What a YhcH-family protein asks of a nanobody, one mutation at a time

The target is a YhcH/YjgK/YiaL family protein from Lachnospiraceae bacterium, and the sequence used here may be one domain of it: MILDQIGNLSQYKDGSRLQQAITFIQTHDISRLPIGITKIDGERLFCNIQEYDSKHLEEVRGEAHQKYIDLQCILLGEEKIGYCPLDQAGSAVEADPEKDIWFYRNPSATELLLRTGMFVVFYPQDVHAPCQMLDQPARVKKAVFKILI
The binder is a nanobody of 124 residues, and this is its starting sequence: QVQLVESGGGLVQAGGSLRLSCAASERISSFWEIGWFRQAPGKEREFVAAIDWYRDLTDYADSVKGRFTISRDNNKNTISLQMNSLKPEDTAVYYCAAVYYDRTSLLRGDVDHWGQGTQVTVSS

This is the structural model for those sequences.
Amino acid sequence: MILDQIGNLSQYKDGSRLQQAITFIQTHDISRLPIGITKIDGERLFCNIQEYDSKHLEEVRGEAHQKYIDLQCILLGEEKIGYCPLDQAGSAVEADPEKDIWFYRNPSATELLLRTGMFVVFYPQDVHAPCQMLDQPARVKKAVFKILI
Amino acid sequence: QVQLVESGGGLVQAGGSLRLSCAASERISSFWEIGWFRQAPGKEREFVAAIDWYRDLTDYADSVKGRFTISRDNNKNTISLQMNSLKPEDTAVYYCAAVYYDRTSLLRGDVDHWGQGTQVTVSS
Repeated sequence: MILDQIGNLSQYKDGSRLQQAITFIQTHDISRLPIGITKIDGERLFCNIQEYDSKHLEEVRGEAHQKYIDLQCILLGEEKIGYCPLDQAGSAVEADPEKDIWFYRNPSATELLLRTGMFVVFYPQDVHAPCQMLDQPARVKKAVFKILI
Repeated sequence: QVQLVESGGGLVQAGGSLRLSCAASERISSFWEIGWFRQAPGKEREFVAAIDWYRDLTDYADSVKGRFTISRDNNKNTISLQMNSLKPEDTAVYYCAAVYYDRTSLLRGDVDHWGQGTQVTVSS
């Protein structure tokens, strides 16, 4: 798991497909992308621009992915993300392997605070419960890059 | 405002075929998943079929597997539902439905946008 400011993205360039995503972020105004999916390199790299109101803790489940790395950028607003390592999450409560998603009970013991201009990277071993409100439900705009391993 | 507009409904005899279409006011490739629900008289709205953007993976309700086929046409900005071997039990209002987020699924009943619906009537 990586948590940092978008301004520090250069430190994470590593010659991998993660670097391809970082280069795209640094060479485009991603805040101007339309809501929904933009293909960058077909299924190997795409971005999903999301806009929603943050939710109460009880409405959010943990999730993990096995085929894709998530790079999530907060474009507007802020949210909390529950986090734990996969080996601490217990058994999945629901799964859809064809869609590359496993659901877990919300791992709220560790809370990541993401504000506008921050990013987080979640690898397959990172269970995350995103979209949580701070004090009250509030509008969030987020870019989720899906990076094929 | 996203709009989903269904067409192609009508009356058909049992054993016949019908093709539904759904047009979107924005690019359908902007949805994570798009598909169909139906509501028979006196029943709850139920999932029928879905197709995702990622790999064109399809999901079908058990009651329609092998008879219905969902497809996407990005050039026409539509999805279609080819319905073959129709039965009187398939009589319903059919709704186009879509979701934006990779954590959501039409099969699980998540829906961000609904169409207005189109009537399909299968006579015996």

Both chains are numbered straight through from their first residue, so the nanobody positions don't follow an antibody numbering scheme. Everything here, structures and outcomes alike, is computed rather than measured: each mutant is judged on a modelled complex, and whether any of these nanobodies really binds is unknown.

The site on the target combines strands and loops. It offers a greasy patch around I37 and F46, a loop with P34, I35 and G36, and a scatter of charges: K67, K99 and K146 are positive, while E43, E63, E94 and E98 are negative. The starting nanobody meets it with all three of its binding loops. In CDR1, W32 packs on I37 and F46, and E33 forms a salt bridge with K99. In CDR2, W53 and Y54 cover F46 and its neighbours, while D59 also pairs with K99. In CDR3, Y100 and Y101 lie along the target's I35 and Q50, D102 pairs with K146, and R108 pairs with E94. Each mutant below changes the best design so far, which we'll call the parent.

Where does a double mutant, R to Y at position 55 and R to K at position 103, stand relative to the parent? In the parent, R55 in CDR2 hydrogen-bonds to the backbone of the target's E98 but sits near the like-charged K67. R103 in CDR3 forms a salt bridge with E63, packs on E63 and P130, and hydrogen-bonds to the backbone of R61. The double mutant is predicted to fall far behind. Neither new side chain settles into a placement the model trusts, so there are no new contacts to read. Losing arginine's polar links at both places may be the cause, but this mutant can't say which mutation matters more. The parent stays as it was.

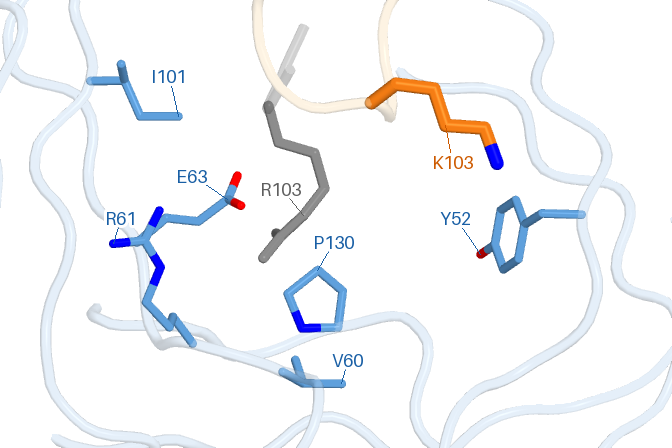
R to K at position 103, with the old side chain in gray, the new one in orange and the target's residues, including R61, E63 and P130, in blue. These views use one predicted model apiece and draw its polar contacts as dashes; only those that persist from model to model count as bonds in the text.

How would Y to K at position 101 change the interaction? Y101, in CDR3, packs on the target's Q50 and Y52, and its side chain hydrogen-bonds to the backbone of E51. The mutation is predicted to weaken binding greatly, and the lysine has no reliable modelled position. Lysine brings a charge but no aromatic ring, so the likely loss is the flat packing surface that tyrosine lays against Q50 and Y52. The parent is kept.

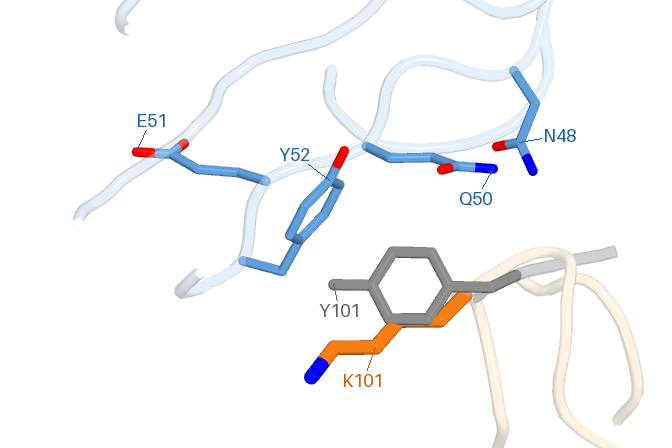
Y to K at position 101, shown with the target's N48, Q50, E51 and Y52.

Does R to W at position 55 affect how the nanobody binds? This is the CDR2 arginine again, bonded to the backbone of E98 and close to K67. It seems to: binding is predicted to weaken by a large margin. The tryptophan's placement is too uncertain to interpret. Removing the positive charge near K67 might sound helpful, but a big, mostly greasy ring is probably a poor stand-in for a polar side chain among these charged residues. The parent doesn't change.

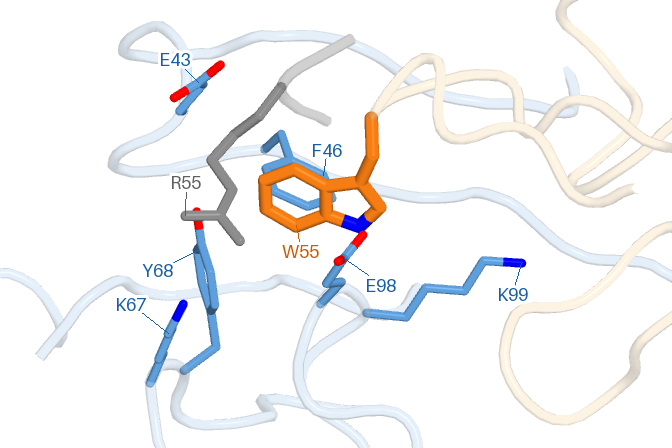
R to W at position 55, shown with the target's E43, F46, K67, Y68, E98 and K99.

Is R to K at position 103, now on its own, an upgrade? The arginine it replaces holds E63 through a salt bridge and reaches the backbone of R61. No, the prediction is a steep downgrade. Lysine keeps the positive charge, yet the model finds no dependable place for it, so charge alone doesn't seem to be enough here. The single mutant also shows that this mutation is harmful without any change at position 55. The parent carries on.

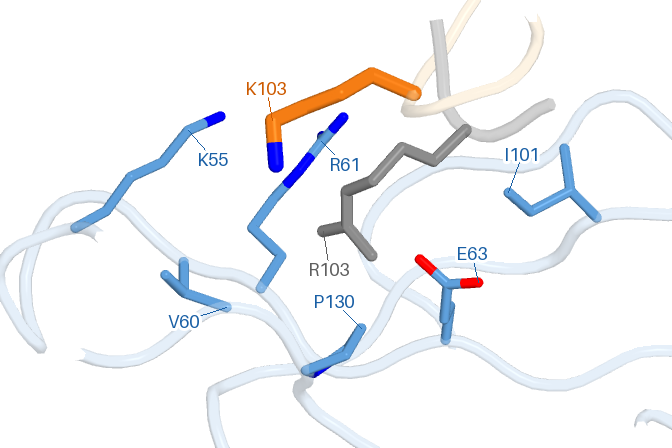
R to K at position 103, shown with the target's K55, V60, R61, E63, I101 and P130.

Where does S to Q at position 30 leave the nanobody relative to the parent? S30 sits in CDR1, where its backbone hydrogen-bonds with the backbone of the target's I37. The mutant is predicted to be level with the parent. Q30 makes only slight contact with I35, G36 and I37, so the longer side chain probably gains too little to shift the balance. With no advantage, it isn't carried forward.

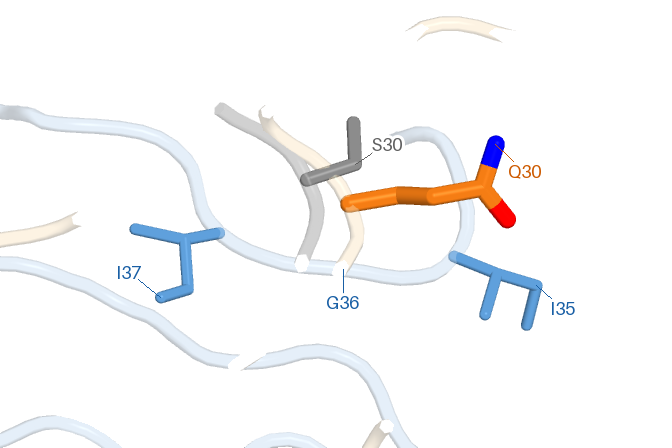
S to Q at position 30, shown with the target's I35, G36 and I37.

How would R to V at position 103 change the interaction? The stakes are the same as before: the salt bridge with E63, the bond to the backbone of R61 and the packing on P130. It is expected to weaken binding, though the drop is smaller than lysine's. Valine's position can't be trusted in the model. Its side chain is greasy and can't hydrogen-bond, which suits a spot beside charged E63 poorly. The parent still has its arginine.

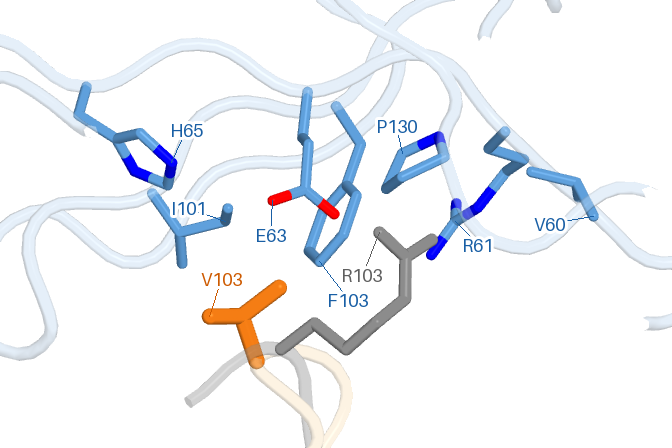
R to V at position 103, shown with the target's V60, R61, E63, H65, I101, F103 and P130.

Does R to N at position 103 affect binding? Asparagine is shorter than arginine and uncharged, so the salt bridge with E63 can't survive. It does seem to matter: binding is predicted to improve. N103 hydrogen-bonds to E63 and packs on it, while the contacts with R61 and P130 disappear. A compact polar side chain may simply fit here better than arginine, lysine or valine, although the contact list, which gets shorter, doesn't explain the gain. N103 joins the parent.

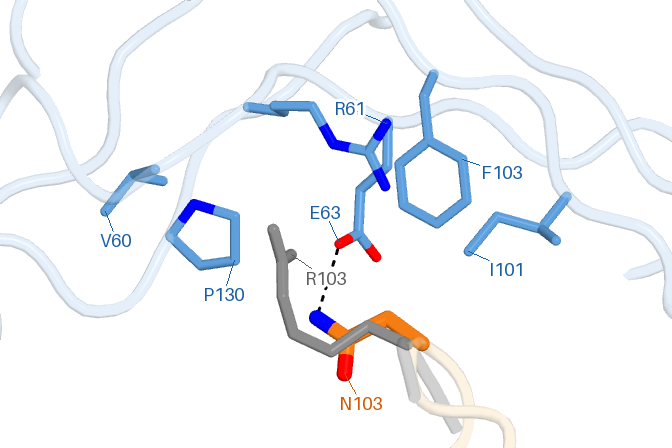
R to N at position 103, shown with the target's V60, R61, E63, I101, F103 and P130.

Is R to Q at position 55 an upgrade on this new parent? R55 still bonds to the backbone of E98 and still lies near K67. No, it is predicted to be a severe downgrade. Q55 packs on E43 and hydrogen-bonds to it, but its link to E98 is gone. Elsewhere, N103 no longer packs on E63, and S105 loses a hydrogen bond to K99. The new contact probably doesn't repay those losses. The parent keeps R55.

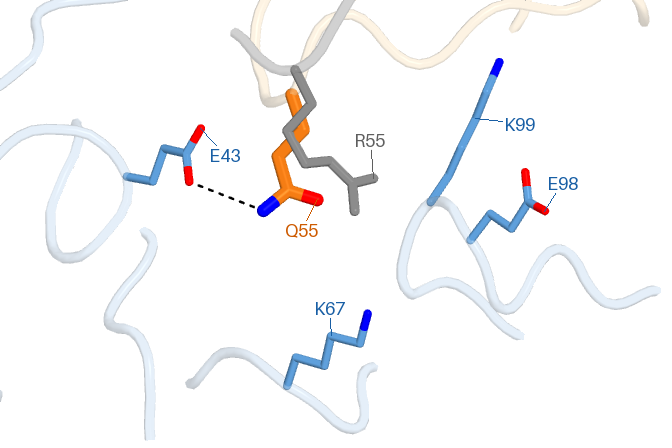
R to Q at position 55, shown with the target's E43, K67, E98 and K99.

Where does S to V at position 30 stand relative to the parent? The serine's contribution is the backbone pairing with I37. The mutant is predicted to rank behind. V30 only grazes I35 and G36, and the pairing with I37 is no longer seen. Y54 gains packing on Y68, but S105 loses its bond to K99. The lost hydrogen bonds are a plausible reason for the decline. S30 remains in the parent.

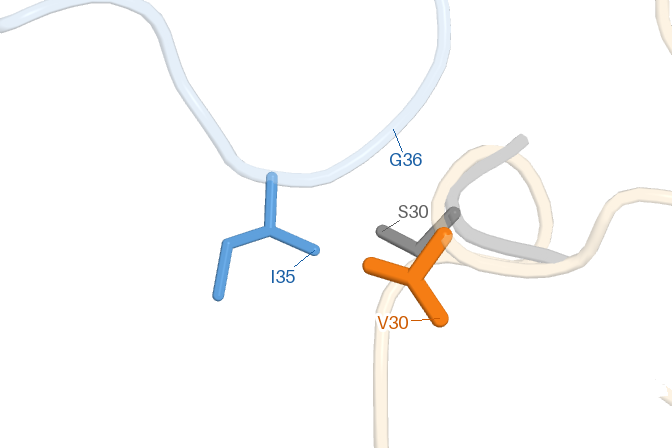
S to V at position 30, shown with the target's I35 and G36.

How would S to V at position 105 change the interaction? S105, in CDR3, hydrogen-bonds to the target's K99 in this parent. The mutation is predicted to weaken binding severely, with no clear placement for the valine. Valine is close to serine in size but has no hydroxyl, so it can't make that bond, and this may be part of the cost. The parent is unchanged.

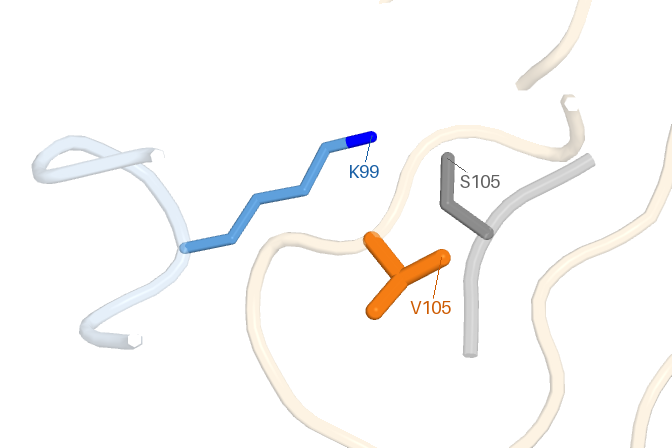
S to V at position 105, shown with the target's K99.

Does D to N at position 52 affect how the nanobody binds? D52 is in CDR2 and makes no steady contact with the target. It appears so: binding is predicted to improve. N52 packs on K99, and Y54 now packs on Y68. D102 is no longer crowded against the like-charged E63, although S105 gives up its hydrogen bond to K99. The added packing and the eased repulsion may together outweigh that lost bond. N52 is carried forward beside N103.

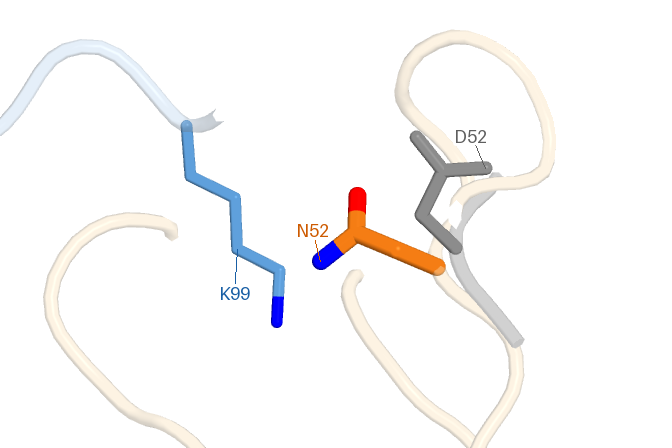
D to N at position 52, shown with the target's K99.

Is the pair S to I at position 30 and Y to T at position 100 an upgrade? S30 pairs backbone to backbone with I37. Y100, in CDR3, packs on I35 and G36, and its backbone hydrogen-bonds to N48. No, the pair is predicted to be a major downgrade. I30 keeps the pairing and adds packing on G36, and T100 keeps the backbone bond to N48 but loses the packing. The missing aromatic ring is a reasonable suspect, though the two mutations weren't separated. Neither is kept.

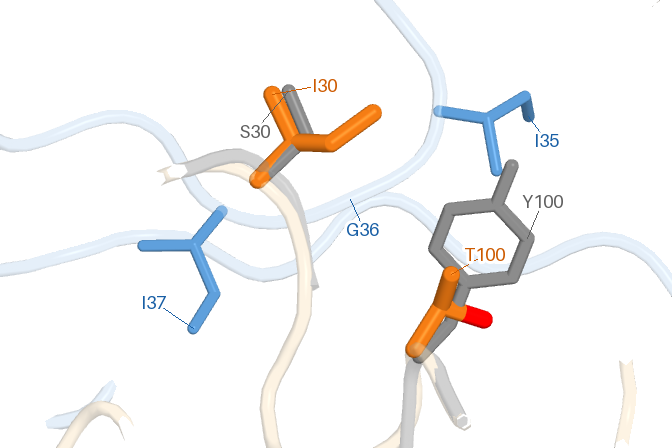
S to I at position 30 and Y to T at position 100, shown with the target's I35, G36 and I37.

Where does S to W at position 105 stand relative to the parent? Since N52 came in, S105 has had only light contact with K99. The mutant is predicted to trail far behind, even though W105 packs on E94, D96, I101 and F103. R108 loses its packing on F103, and D102 is again close to the like-charged E63. The bulky ring probably gains its contacts by disturbing its neighbours. The parent retains S105.

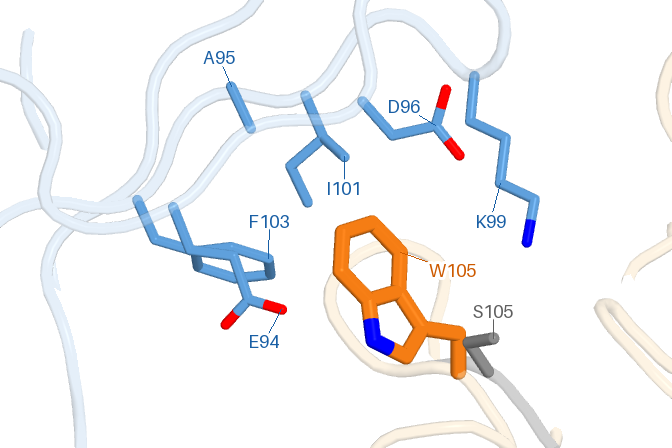
S to W at position 105, shown with the target's E94, A95, D96, K99, I101 and F103.

How would Y to D at position 100 change the interaction? The tyrosine's ring packs on I35 and G36, while its backbone bonds to N48. The mutation is predicted to weaken binding drastically, and the aspartate can't be placed with confidence. A small, charged side chain can't replace an aromatic surface against greasy I35, which is the likeliest problem. Y100 stays in the parent.

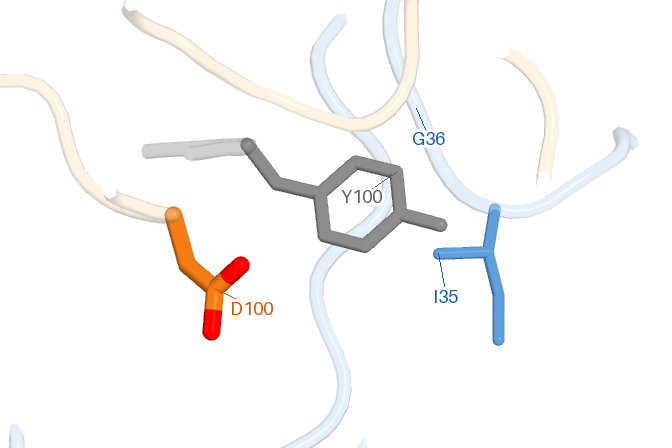
Y to D at position 100, shown with the target's I35 and G36.

Does Y to W at position 54 affect binding? Y54, in CDR2, packs on the target's E43 and Y68. It seems to: a large loss is predicted. Yet W54 keeps both contacts, adds packing on E98, K99 and D100, and hydrogen-bonds to Y68. The contacts don't explain this result; if anything, they point the other way. The parent keeps its tyrosine.

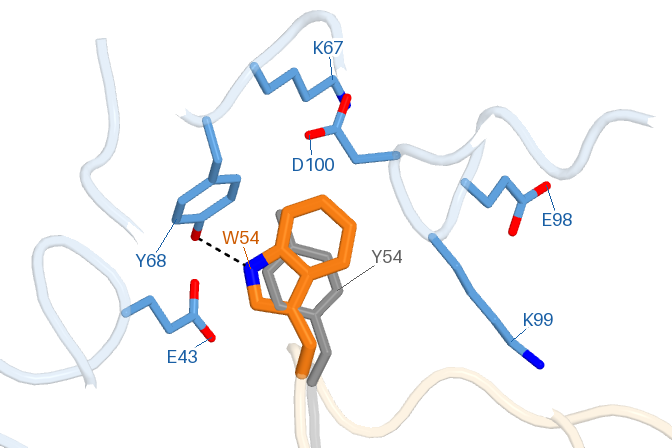
Y to W at position 54, shown with the target's E43, K67, Y68, E98, K99 and D100.

Is Y to L at the same position, 54, an upgrade? The contacts at stake are again those with E43 and Y68. No, this is also predicted to be a heavy downgrade, and the leucine has no trustworthy position. Leucine is greasy but has neither a ring nor a hydroxyl, so it probably makes a poor partner for Y68 and the charged E43. The parent goes on with Y54.

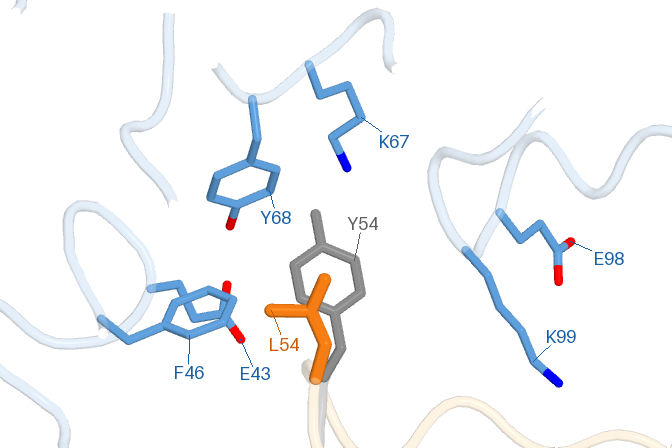
Y to L at position 54, shown with the target's E43, F46, K67, Y68, E98 and K99.

Where does a double mutant, S to Q at position 30 and R to Q at position 55, stand relative to the parent? S30 has its backbone pairing with I37. R55 now packs on E43 and lies near K67, but no longer shows the bond to E98. The mutant is predicted to come out ahead. Q30 keeps the pairing, packs on P34 and hydrogen-bonds to the backbone of I35. Q55 bonds to E43 through its own backbone. W53 also gains packing on E43, and D102 a hydrogen bond to Q50. Extra polar contact and relief from the like charge of K67 may both help, but the pair can't be split into separate credits. Both mutations enter the parent.

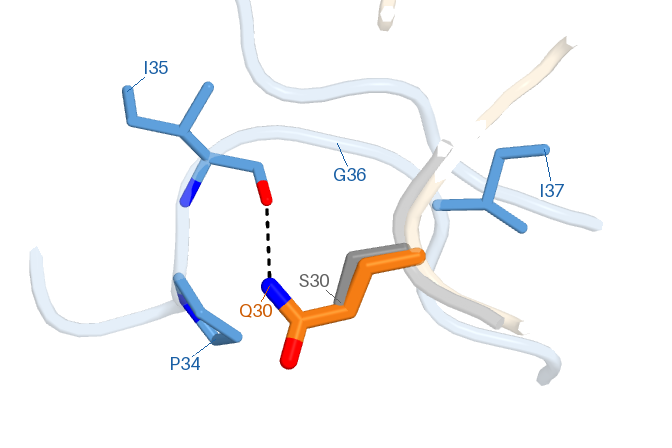
S to Q at position 30, shown with the target's P34, I35, G36 and I37.

That parent is the overall best design. It carries Q30, N52, Q55 and N103, and it is predicted to rank far ahead of the starting nanobody: QVQLVESGGGLVQAGGSLRLSCAASERISQFWEIGWFRQAPGKEREFVAAINWYQDLTDYADSVKGRFTISRDNNKNTISLQMNSLKPEDTAVYYCAAVYYDNTSLLRGDVDHWGQGTQVTVSS

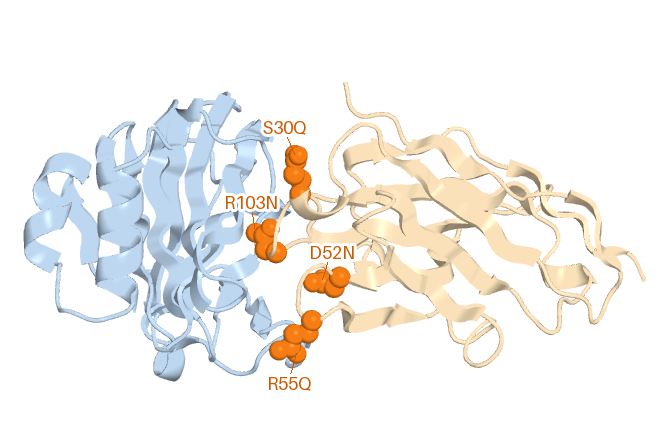
The whole final complex, with the target in pale blue, the nanobody in pale orange and the side chains that differ from the start as orange spheres.

So what does this target want from a binder? The predictions favor aromatic side chains at three positions. Y100 covers I35 and G36, and neither aspartate nor, in a double mutant, threonine does its job. Y101 lies on Q50, where lysine fails. Y54 faces E43 and Y68, and there even tryptophan falls short, so tyrosine itself looks preferred.

Around the charges, the predictions favor modest polar side chains. Asparagine at position 103 keeps a hold on E63 and outranks arginine, while lysine and valine do worse than arginine. Asparagine at position 52 sits well against K99. Position 105 favors a small serine over valine or tryptophan.

Positions 30 and 55 call for more caution. Glutamine at 30 is neutral alone, and glutamine at 55 is harmful in an earlier parent, yet the two together help once N52 is present. At 30, valine is worse. At 55, tryptophan fails alone and tyrosine fails alongside lysine at 103, so bulky rings look unwise there.

The best model also relies on W32 and W53 over the greasy patch, E33 and D59 with K99, D102 with K146, and R108 with E94. None of these was mutated, so their importance is inferred from contacts alone. The broader advice is to match each spot's size and polarity, and not to assume that more contacts mean a better predicted binder.